# Designing a minibinder against ribonuclease VapC

The target is ribonuclease VapC from Mobiluncus.

Target sequence: MTLVVDASVIAEVVMGTDKGILFARDLRHDRLAAPNIIVAEVTQVVRKNTLRGTIPDERARFGLENFAALNIFLFDMEDFMVEAWELRHHVTAYDAIYVVLARQLKSRLLTMDQRLVEAAPDCAFLP

Starting binder: ARRRRSEIAHEAFLEYLEVSAELAERDGTSARAVFYRLEPVARRWREALDRDDDVPIRDRLLA

Computed backbone of the complex, before any changes:
Amino acid sequence: MTLVVDASVIAEVVMGTDKGILFARDLRHDRLAAPNIIVAEVTQVVRKNTLRGTIPDERARFGLENFAALNIFLFDMEDFMVEAWELRHHVTAYDAIYVVLARQLKSRLLTMDQRLVEAAPDCAFLP
Amino acid sequence: ARRRRSEIAHEAFLEYLEVSAELAERDGTSARAVFYRLEPVARRWREALDRDDDVPIRDRLLA
Repeated sequence: MTLVVDASVIAEVVMGTDKGILFARDLRHDRLAAPNIIVAEVTQVVRKNTLRGTIPDERARFGLENFAALNIFLFDMEDFMVEAWELRHHVTAYDAIYVVLARQLKSRLLTMDQRLVEAAPDCAFLP
Repeated sequence: ARRRRSEIAHEAFLEYLEVSAELAERDGTSARAVFYRLEPVARRWREALDRDDDVPIRDRLLA
């Protein structure tokens, strides 16, 4: 089975937060997929935590190494742009790309964003 | 769509998360605290991954 994951989930997982550790069960038996923008989004979350002083630089680097260890199948975004545009009145362009990927793969989208679950309840879920 | 890294490294990271949760529950502490306490063990395991060494990460984390 394939599961689309967003940056909100993966950032918690790779940084080893209490919430992220709970997601390990949801990730264990699925092939993970995401749009390739997730690389920049996770890096940005880690960066913000370092700049805020909530984690030291060494933990941030470890988090990025943890991200690299995850086997996430990355999709190029240009194949989704027109379909994502059709959702412009309901979700951001960033969120639309995740929704379109999940719909194309006939899979679910795991997210921590309740607003995204409400906007795309056909595929998005929060455990 | 492309594959990222070895399946072995992926499964080991998920095991590391699960062991952290198991030990945190056993010890009555936060899973995050256990996760970072085990960081040196997890790092050393990854550094050894390129060698011909079959020791599962779980055994290293529980040692």

Every structure and outcome here is a computer prediction, not a measurement.

## The surface from target Asp18 to Phe62

Problem: The starting binder is the first parent. How does it fare with Ala1→Ser, Glu18→Tyr, Ala31→Glu and Glu39→Arg? Ala1 has no stable contact, Glu18 forms a salt bridge with target Arg28, Ala31 meets target Asp18 and Ile21, and Glu39 rests against target Phe62.

Solution: The variant ranks far lower, and the model cannot place it reliably. Losing a salt bridge and bringing like charges near target Asp18 and Arg59 could both contribute.

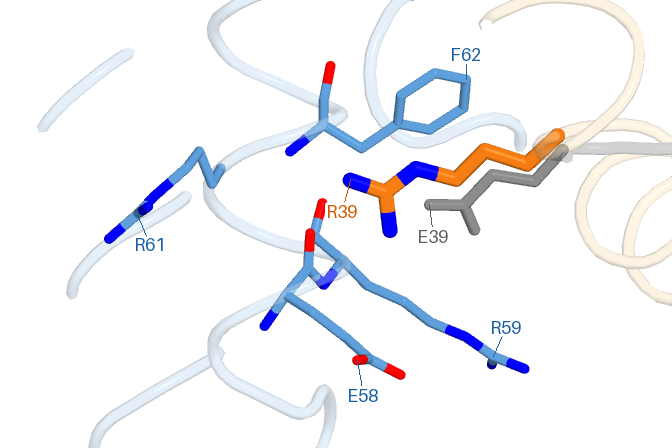
Binder Glu39→Arg, laid onto the parent's pose, with the old side chain gray, the new one orange, and target Glu58, Arg59, Arg61 and Phe62 blue. Each close-up shows one of several predicted models, with close polar atoms joined by dashes; only those that persist from model to model count as bonds in the text.

Problem: What follows from binder Glu11→Gln and Phe13→Tyr? Glu11 grazes target Arg28, while Phe13 nestles among target Val13, Val14, Asn66 and Leu70.

Solution: By the model, binding is much less likely. Gln11 still grazes Arg28. Tyr13 hydrogen-bonds to the target Val13 backbone but loses Val14, and binder Tyr16 leaves target Phe62. This largely nonpolar patch may accommodate a hydroxyl poorly, though neither replacement is tested alone.

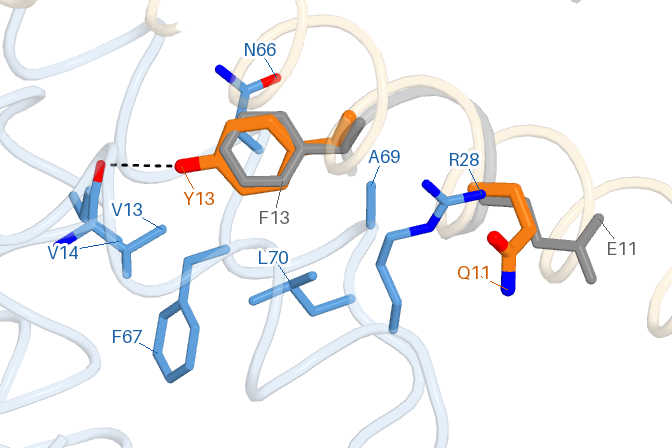
Binder Phe13→Tyr and Glu11→Gln with target Val13, Val14, Arg28, Asn66 and Leu70.

Problem: What does binder Arg32→Leu do? Arg32 touches target Thr17, bonds through its backbone to target Asp18, and lies near the similarly charged target Arg59.

Solution: The ranking is about the same. Leu32 keeps the backbone bond but loses Thr17, and nearby packing shifts. Relief of repulsion may offset the lost contact.

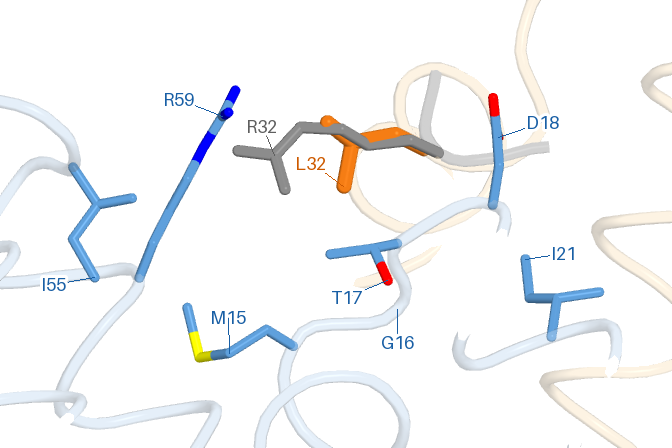
Binder Arg32→Leu with target Thr17, Asp18 and Arg59.

Problem: How about binder Arg2→Lys, Arg3→Tyr, Glu15→Phe and Leu17→Phe? The loop arginines have no lasting contacts, Glu15 pairs with target Arg28, and Leu17 lies against target Ile21 and Ala24.

Solution: This variant ranks far lower, with no dependable pose. Phe15 cannot form a salt bridge, and Phe17 may be too bulky for its site.

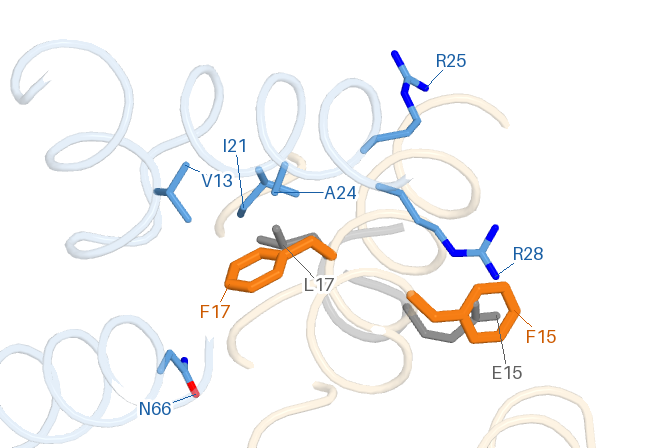
Binder Leu17→Phe and Glu15→Phe with target Ile21, Ala24, Arg25 and Arg28.

Problem: What comes of binder Arg3→Ile and Ala31→Tyr? Arg3 has no steady partner. Ala31, on helix 2, touches target Ile21 and makes a backbone hydrogen bond to target Asp18.

Solution: The pair ranks lower. Tyr31 keeps the bond and spreads across target Asp18, Ile21 and Leu22. Binder Tyr16 and Phe35 lose target Phe62, although binder Ala42 gains it. The large ring may shift how the helices sit.

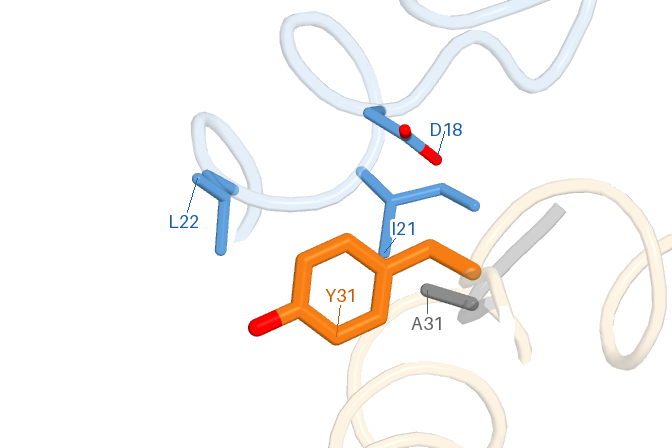
Binder Ala31→Tyr with target Asp18, Ile21 and Leu22.

## Helix 1 and the start of helix 2

Problem: What happens with binder His10→Arg and Leu14→Phe? His10 touches target Leu32, Leu70 and Asn71, bonding to the Asn71 backbone. Leu14 meets target Leu27 and Arg28.

Solution: The variant ranks higher and becomes the parent. Arg10 hydrogen-bonds to the backbone of target Arg28, Asp30 and Leu70. Phe14 keeps leucine's partners and adds target Ala24 and Leu70. Arginine's long reach toward backbone carbonyls and the ring's broader nonpolar surface could both help, but their contributions cannot be separated.

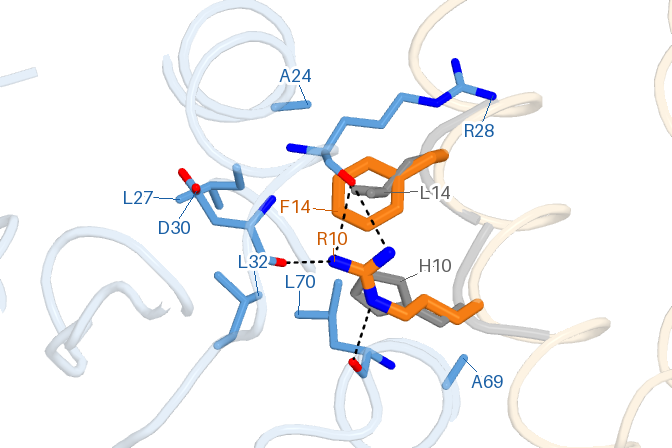
Binder His10→Arg and Leu14→Phe with target Ala24, Leu27, Arg28, Asp30 and Leu70.

Problem: How does this parent respond to Ala31→Pro? Binder Ala31 still touches target Ile21 and bonds to target Asp18.

Solution: Predicted binding is essentially unchanged, so the parent stays. Proline, lacking a backbone NH, loses the hydrogen bond but rests against both residues. Its rigidity near the start of a helix may compensate.

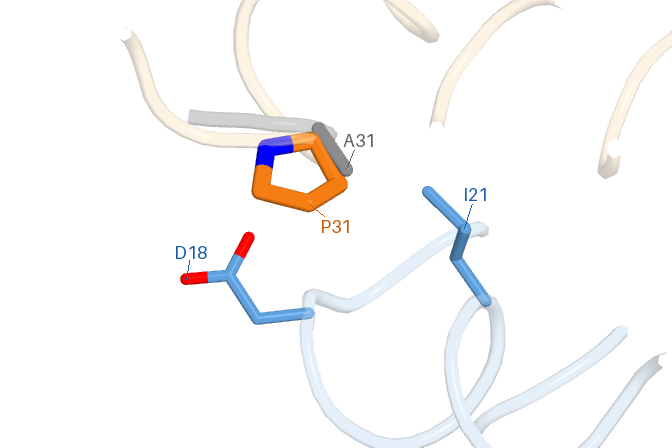
Binder Ala31→Pro with target Asp18 and Ile21.

Problem: What about binder Glu11→Gln, Glu15→Lys, Ser30→Asn and Arg32→Leu? Both glutamates now form salt bridges with target Arg28. Ser30 brushes target Asp18, and Arg32 meets target Thr17 and Asp18.

Solution: The model ranks this far lower and finds no convincing placement. Since Leu32 was tolerated earlier, suspicion falls on removing both acids and setting a positive lysine beside Arg28.

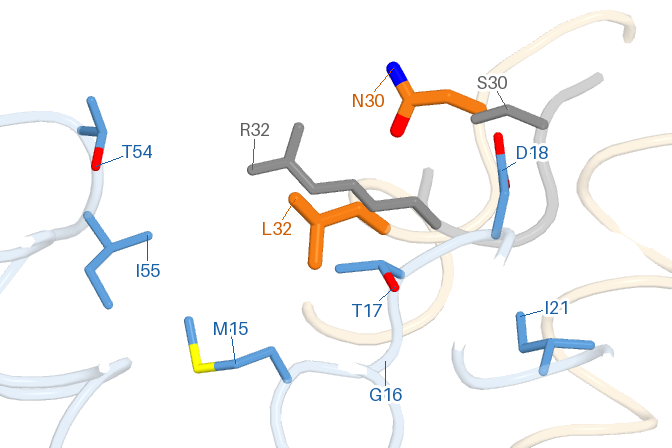
Binder Arg32→Leu and Ser30→Asn with target Gly16, Thr17, Asp18 and Ile21.

Problem: Where do binder Thr29→Val, Ala31→Pro, Asp53→Glu and Val55→Thr lead? Ala31 meets target Asp18 and Ile21, while the others occupy loops without persistent target contacts.

Solution: The variant ranks level with the parent and is not kept. Pro31 again touches Asp18 and Ile21. The loop replacements gain no contacts, which probably explains their lack of effect.

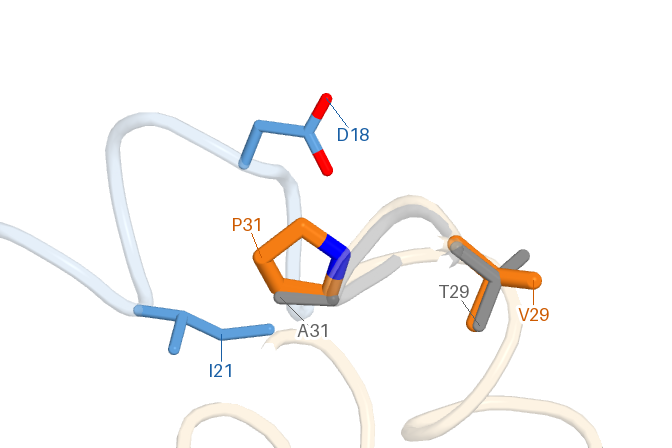
Binder Ala31→Pro and Thr29→Val with target Asp18 and Ile21.

## Around target Phe62 and Asn66

Problem: How do binder Glu11→Asp, Phe13→Tyr, Tyr16→Met and Glu39→Tyr fare? Glu11 pairs with target Arg28, and Phe13 touches target Val13, Asn66 and Leu70. Tyr16 and Glu39 contact target Phe62, with Glu39 also bridging to target Arg59.

Solution: Binding is predicted to be far less likely, and the pose is uncertain. Tyr13 is again a suspect, though disturbed salt bridges or altered packing around Phe62 could also matter.

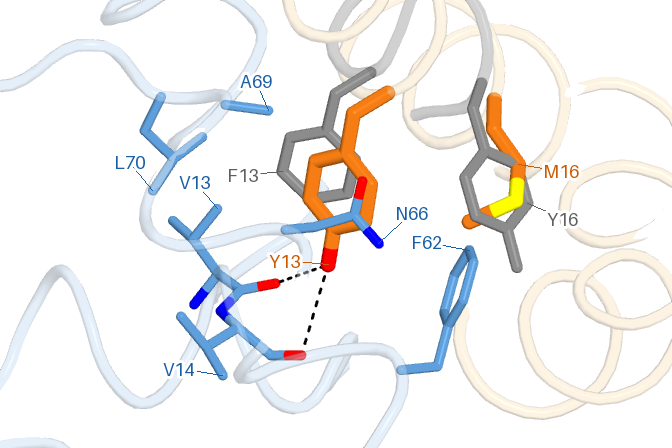
Binder Phe13→Tyr and Tyr16→Met with target Val13, Phe62, Asn66 and Leu70.

Problem: What results from binder Arg43→Ser and Arg46→Trp? Both helix 2 arginines lean on target Phe62, and Arg46 also touches and hydrogen-bonds to target Asn66.

Solution: Together they rank far lower. Ser43 hardly reaches Phe62, and Trp46 lies against target Ala69 instead of bonding to Asn66. The long arginines probably supply a mix of packing and polar contact that these replacements cannot match.

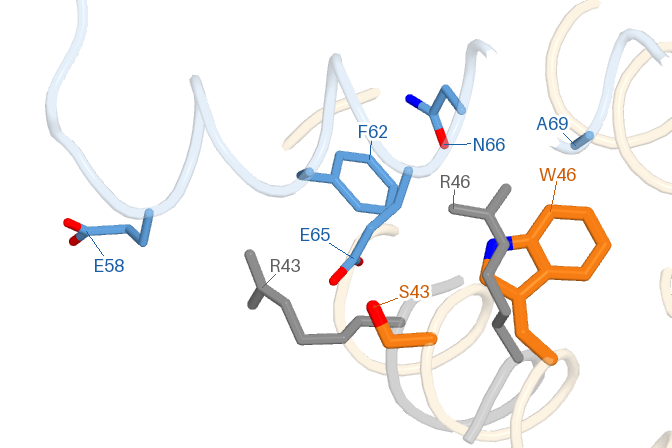
Binder Arg46→Trp and Arg43→Ser with target Phe62, Glu65, Asn66 and Ala69.

## The target's Gly16 loop and the nonpolar face

Problem: What is the effect of binder Arg32→Glu? Arg32 touches target Thr17 and bonds through its backbone to target Asp18.

Solution: It ranks higher, giving a new parent. Glu32 retains both contacts and adds target Gly16. Binder Phe35 gains target Phe62, while binder Glu39 loses its bridge to target Arg59. A closer fit along the loop may outweigh the like charge of nearby Asp18. Removing arginine alone seems insufficient, since leucine made no difference in the earlier parent.

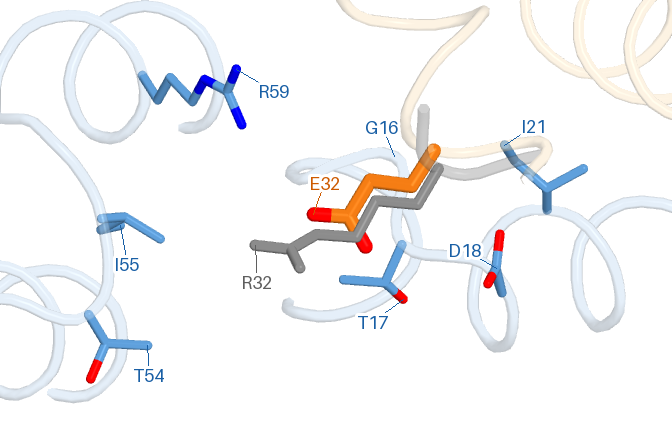
Binder Arg32→Glu with target Gly16, Thr17, Asp18 and Arg59.

Problem: What do binder Arg10→Lys, Glu11→Tyr, Phe14→Asp and Arg43→Asn bring? Arg10 bonds to the target backbone, and Glu11 pairs with target Arg28. Phe14 covers target Ala24, Leu27, Arg28 and Leu70, while Arg43 touches target Phe62 and pairs with target Glu65.

Solution: The variant falls far lower in rank, without a trustworthy pose. Putting aspartate against a nonpolar patch is plausibly costly, but every replacement here disturbs a contact.

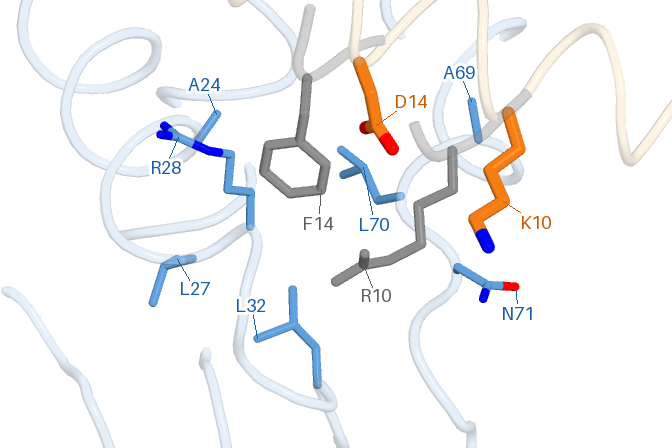
Binder Arg10→Lys and Phe14→Asp with target Ala24, Leu27, Arg28 and Leu70.

Problem: How does the model judge binder Phe13→Ser with Glu39→Tyr? Phe13 now sits against target Asn66, Ala69 and Leu70, and Glu39 against target Phe62.

Solution: It finds the variant much less likely to bind. Ser13 only skims Ala69, while Tyr39 touches target Glu58 and Phe62. Losing the ring at position 13 probably leaves a gap, though Tyr39 may share the blame.

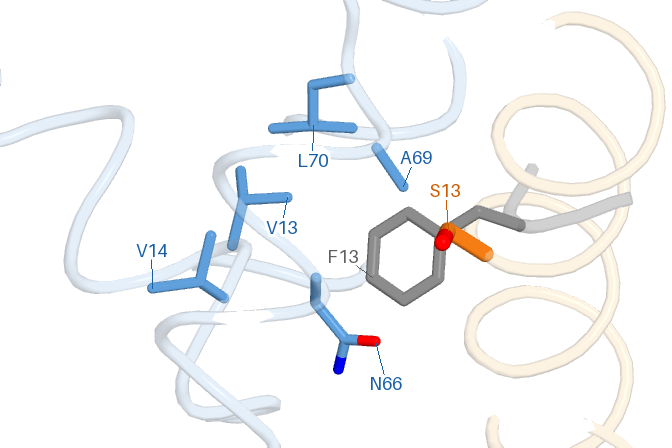
Binder Phe13→Ser with target Val13, Asn66, Ala69 and Leu70.

Problem: What of binder Ala9→Leu, Ala31→Pro, Glu39→Ala and Arg60→Val? Ala9 grazes target Ala69, Ala31 meets target Asp18 and Ile21, and Glu39 touches target Phe62. Arg60, on helix 3, has no regular target contact.

Solution: This variant ranks higher, and all its replacements are kept. Leu9 still only grazes Ala69, Pro31 retains Ile21 without the Asp18 bond, Ala39 retains Phe62, and Val60 gains no contact. Binder Glu15 adds packing against target Arg28. These small changes do not clearly explain the gain.

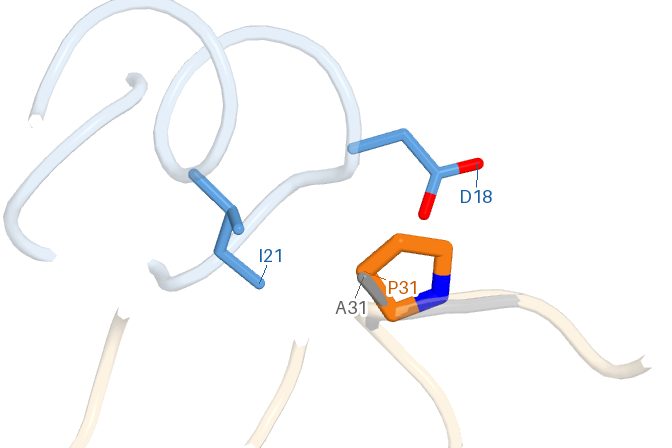
Binder Ala31→Pro beside target Asp18 and Ile21.

Problem: What does binder Phe35→Ile change? Phe35, on helix 2, spans target Met15, Gly16, Ile21 and Phe62.

Solution: The variant ranks far lower. Ile35 reaches only Gly16 and Ile21, while binder Leu17 loses target Ala24 and binder Glu32 loses target Gly16. Isoleucine is also nonpolar, so the ring's reach and flat shape appear to matter.

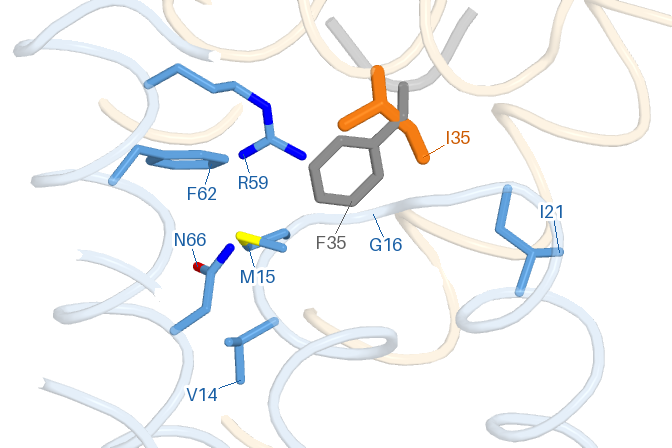
Binder Phe35→Ile with target Met15, Gly16, Ile21 and Phe62.

## The whole interface

The best design carries Ala9→Leu, His10→Arg, Leu14→Phe, Ala31→Pro, Arg32→Glu, Glu39→Ala and Arg60→Val. It ranks far higher than the start, and its interface is predicted with confidence.

Final binder: ARRRRSEILREAFFEYLEVSAELAERDGTSPEAVFYRLAPVARRWREALDRDDDVPIRDVLLA

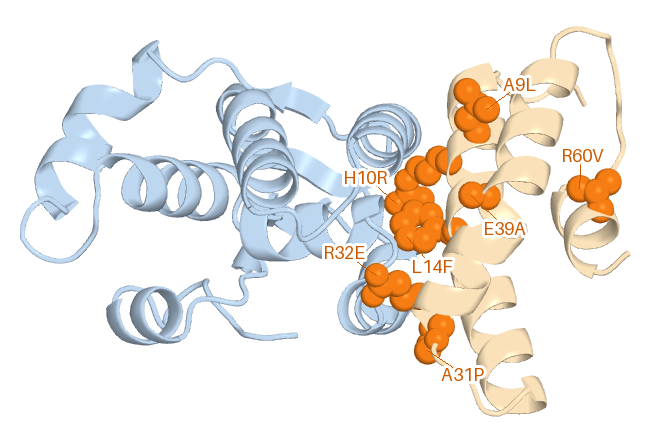
The final complex, with the target pale blue, the binder pale orange, and side chains that differ from the start as orange spheres.

The predictions favor an aromatic center: binder Phe13 against target Val13, Asn66, Ala69 and Leu70, binder Phe14 against target Ala24, Leu27 and Leu70, and binder Phe35 between the target's Gly16 loop and Phe62. Of these, only Phe35 is tested alone.

Around that center they favor polar binder residues: Arg10 bonding to the target backbone, Glu15 and Glu18 pairing with target Arg28 and Arg25, Glu32 beside target Gly16 and Thr17, and Arg43 and Arg46 reaching target Glu58 and Asn66. Compact side chains suffice at binder positions 31 and 39.

The predictions disfavor trading binder Phe35 for isoleucine. Less certainly, because the replacements come in groups, they also disfavor polar groups at binder positions 13 and 14, large rings at 17, 31 and 39, removing the acids facing target Arg28, and replacing the arginines at binder positions 43 and 46.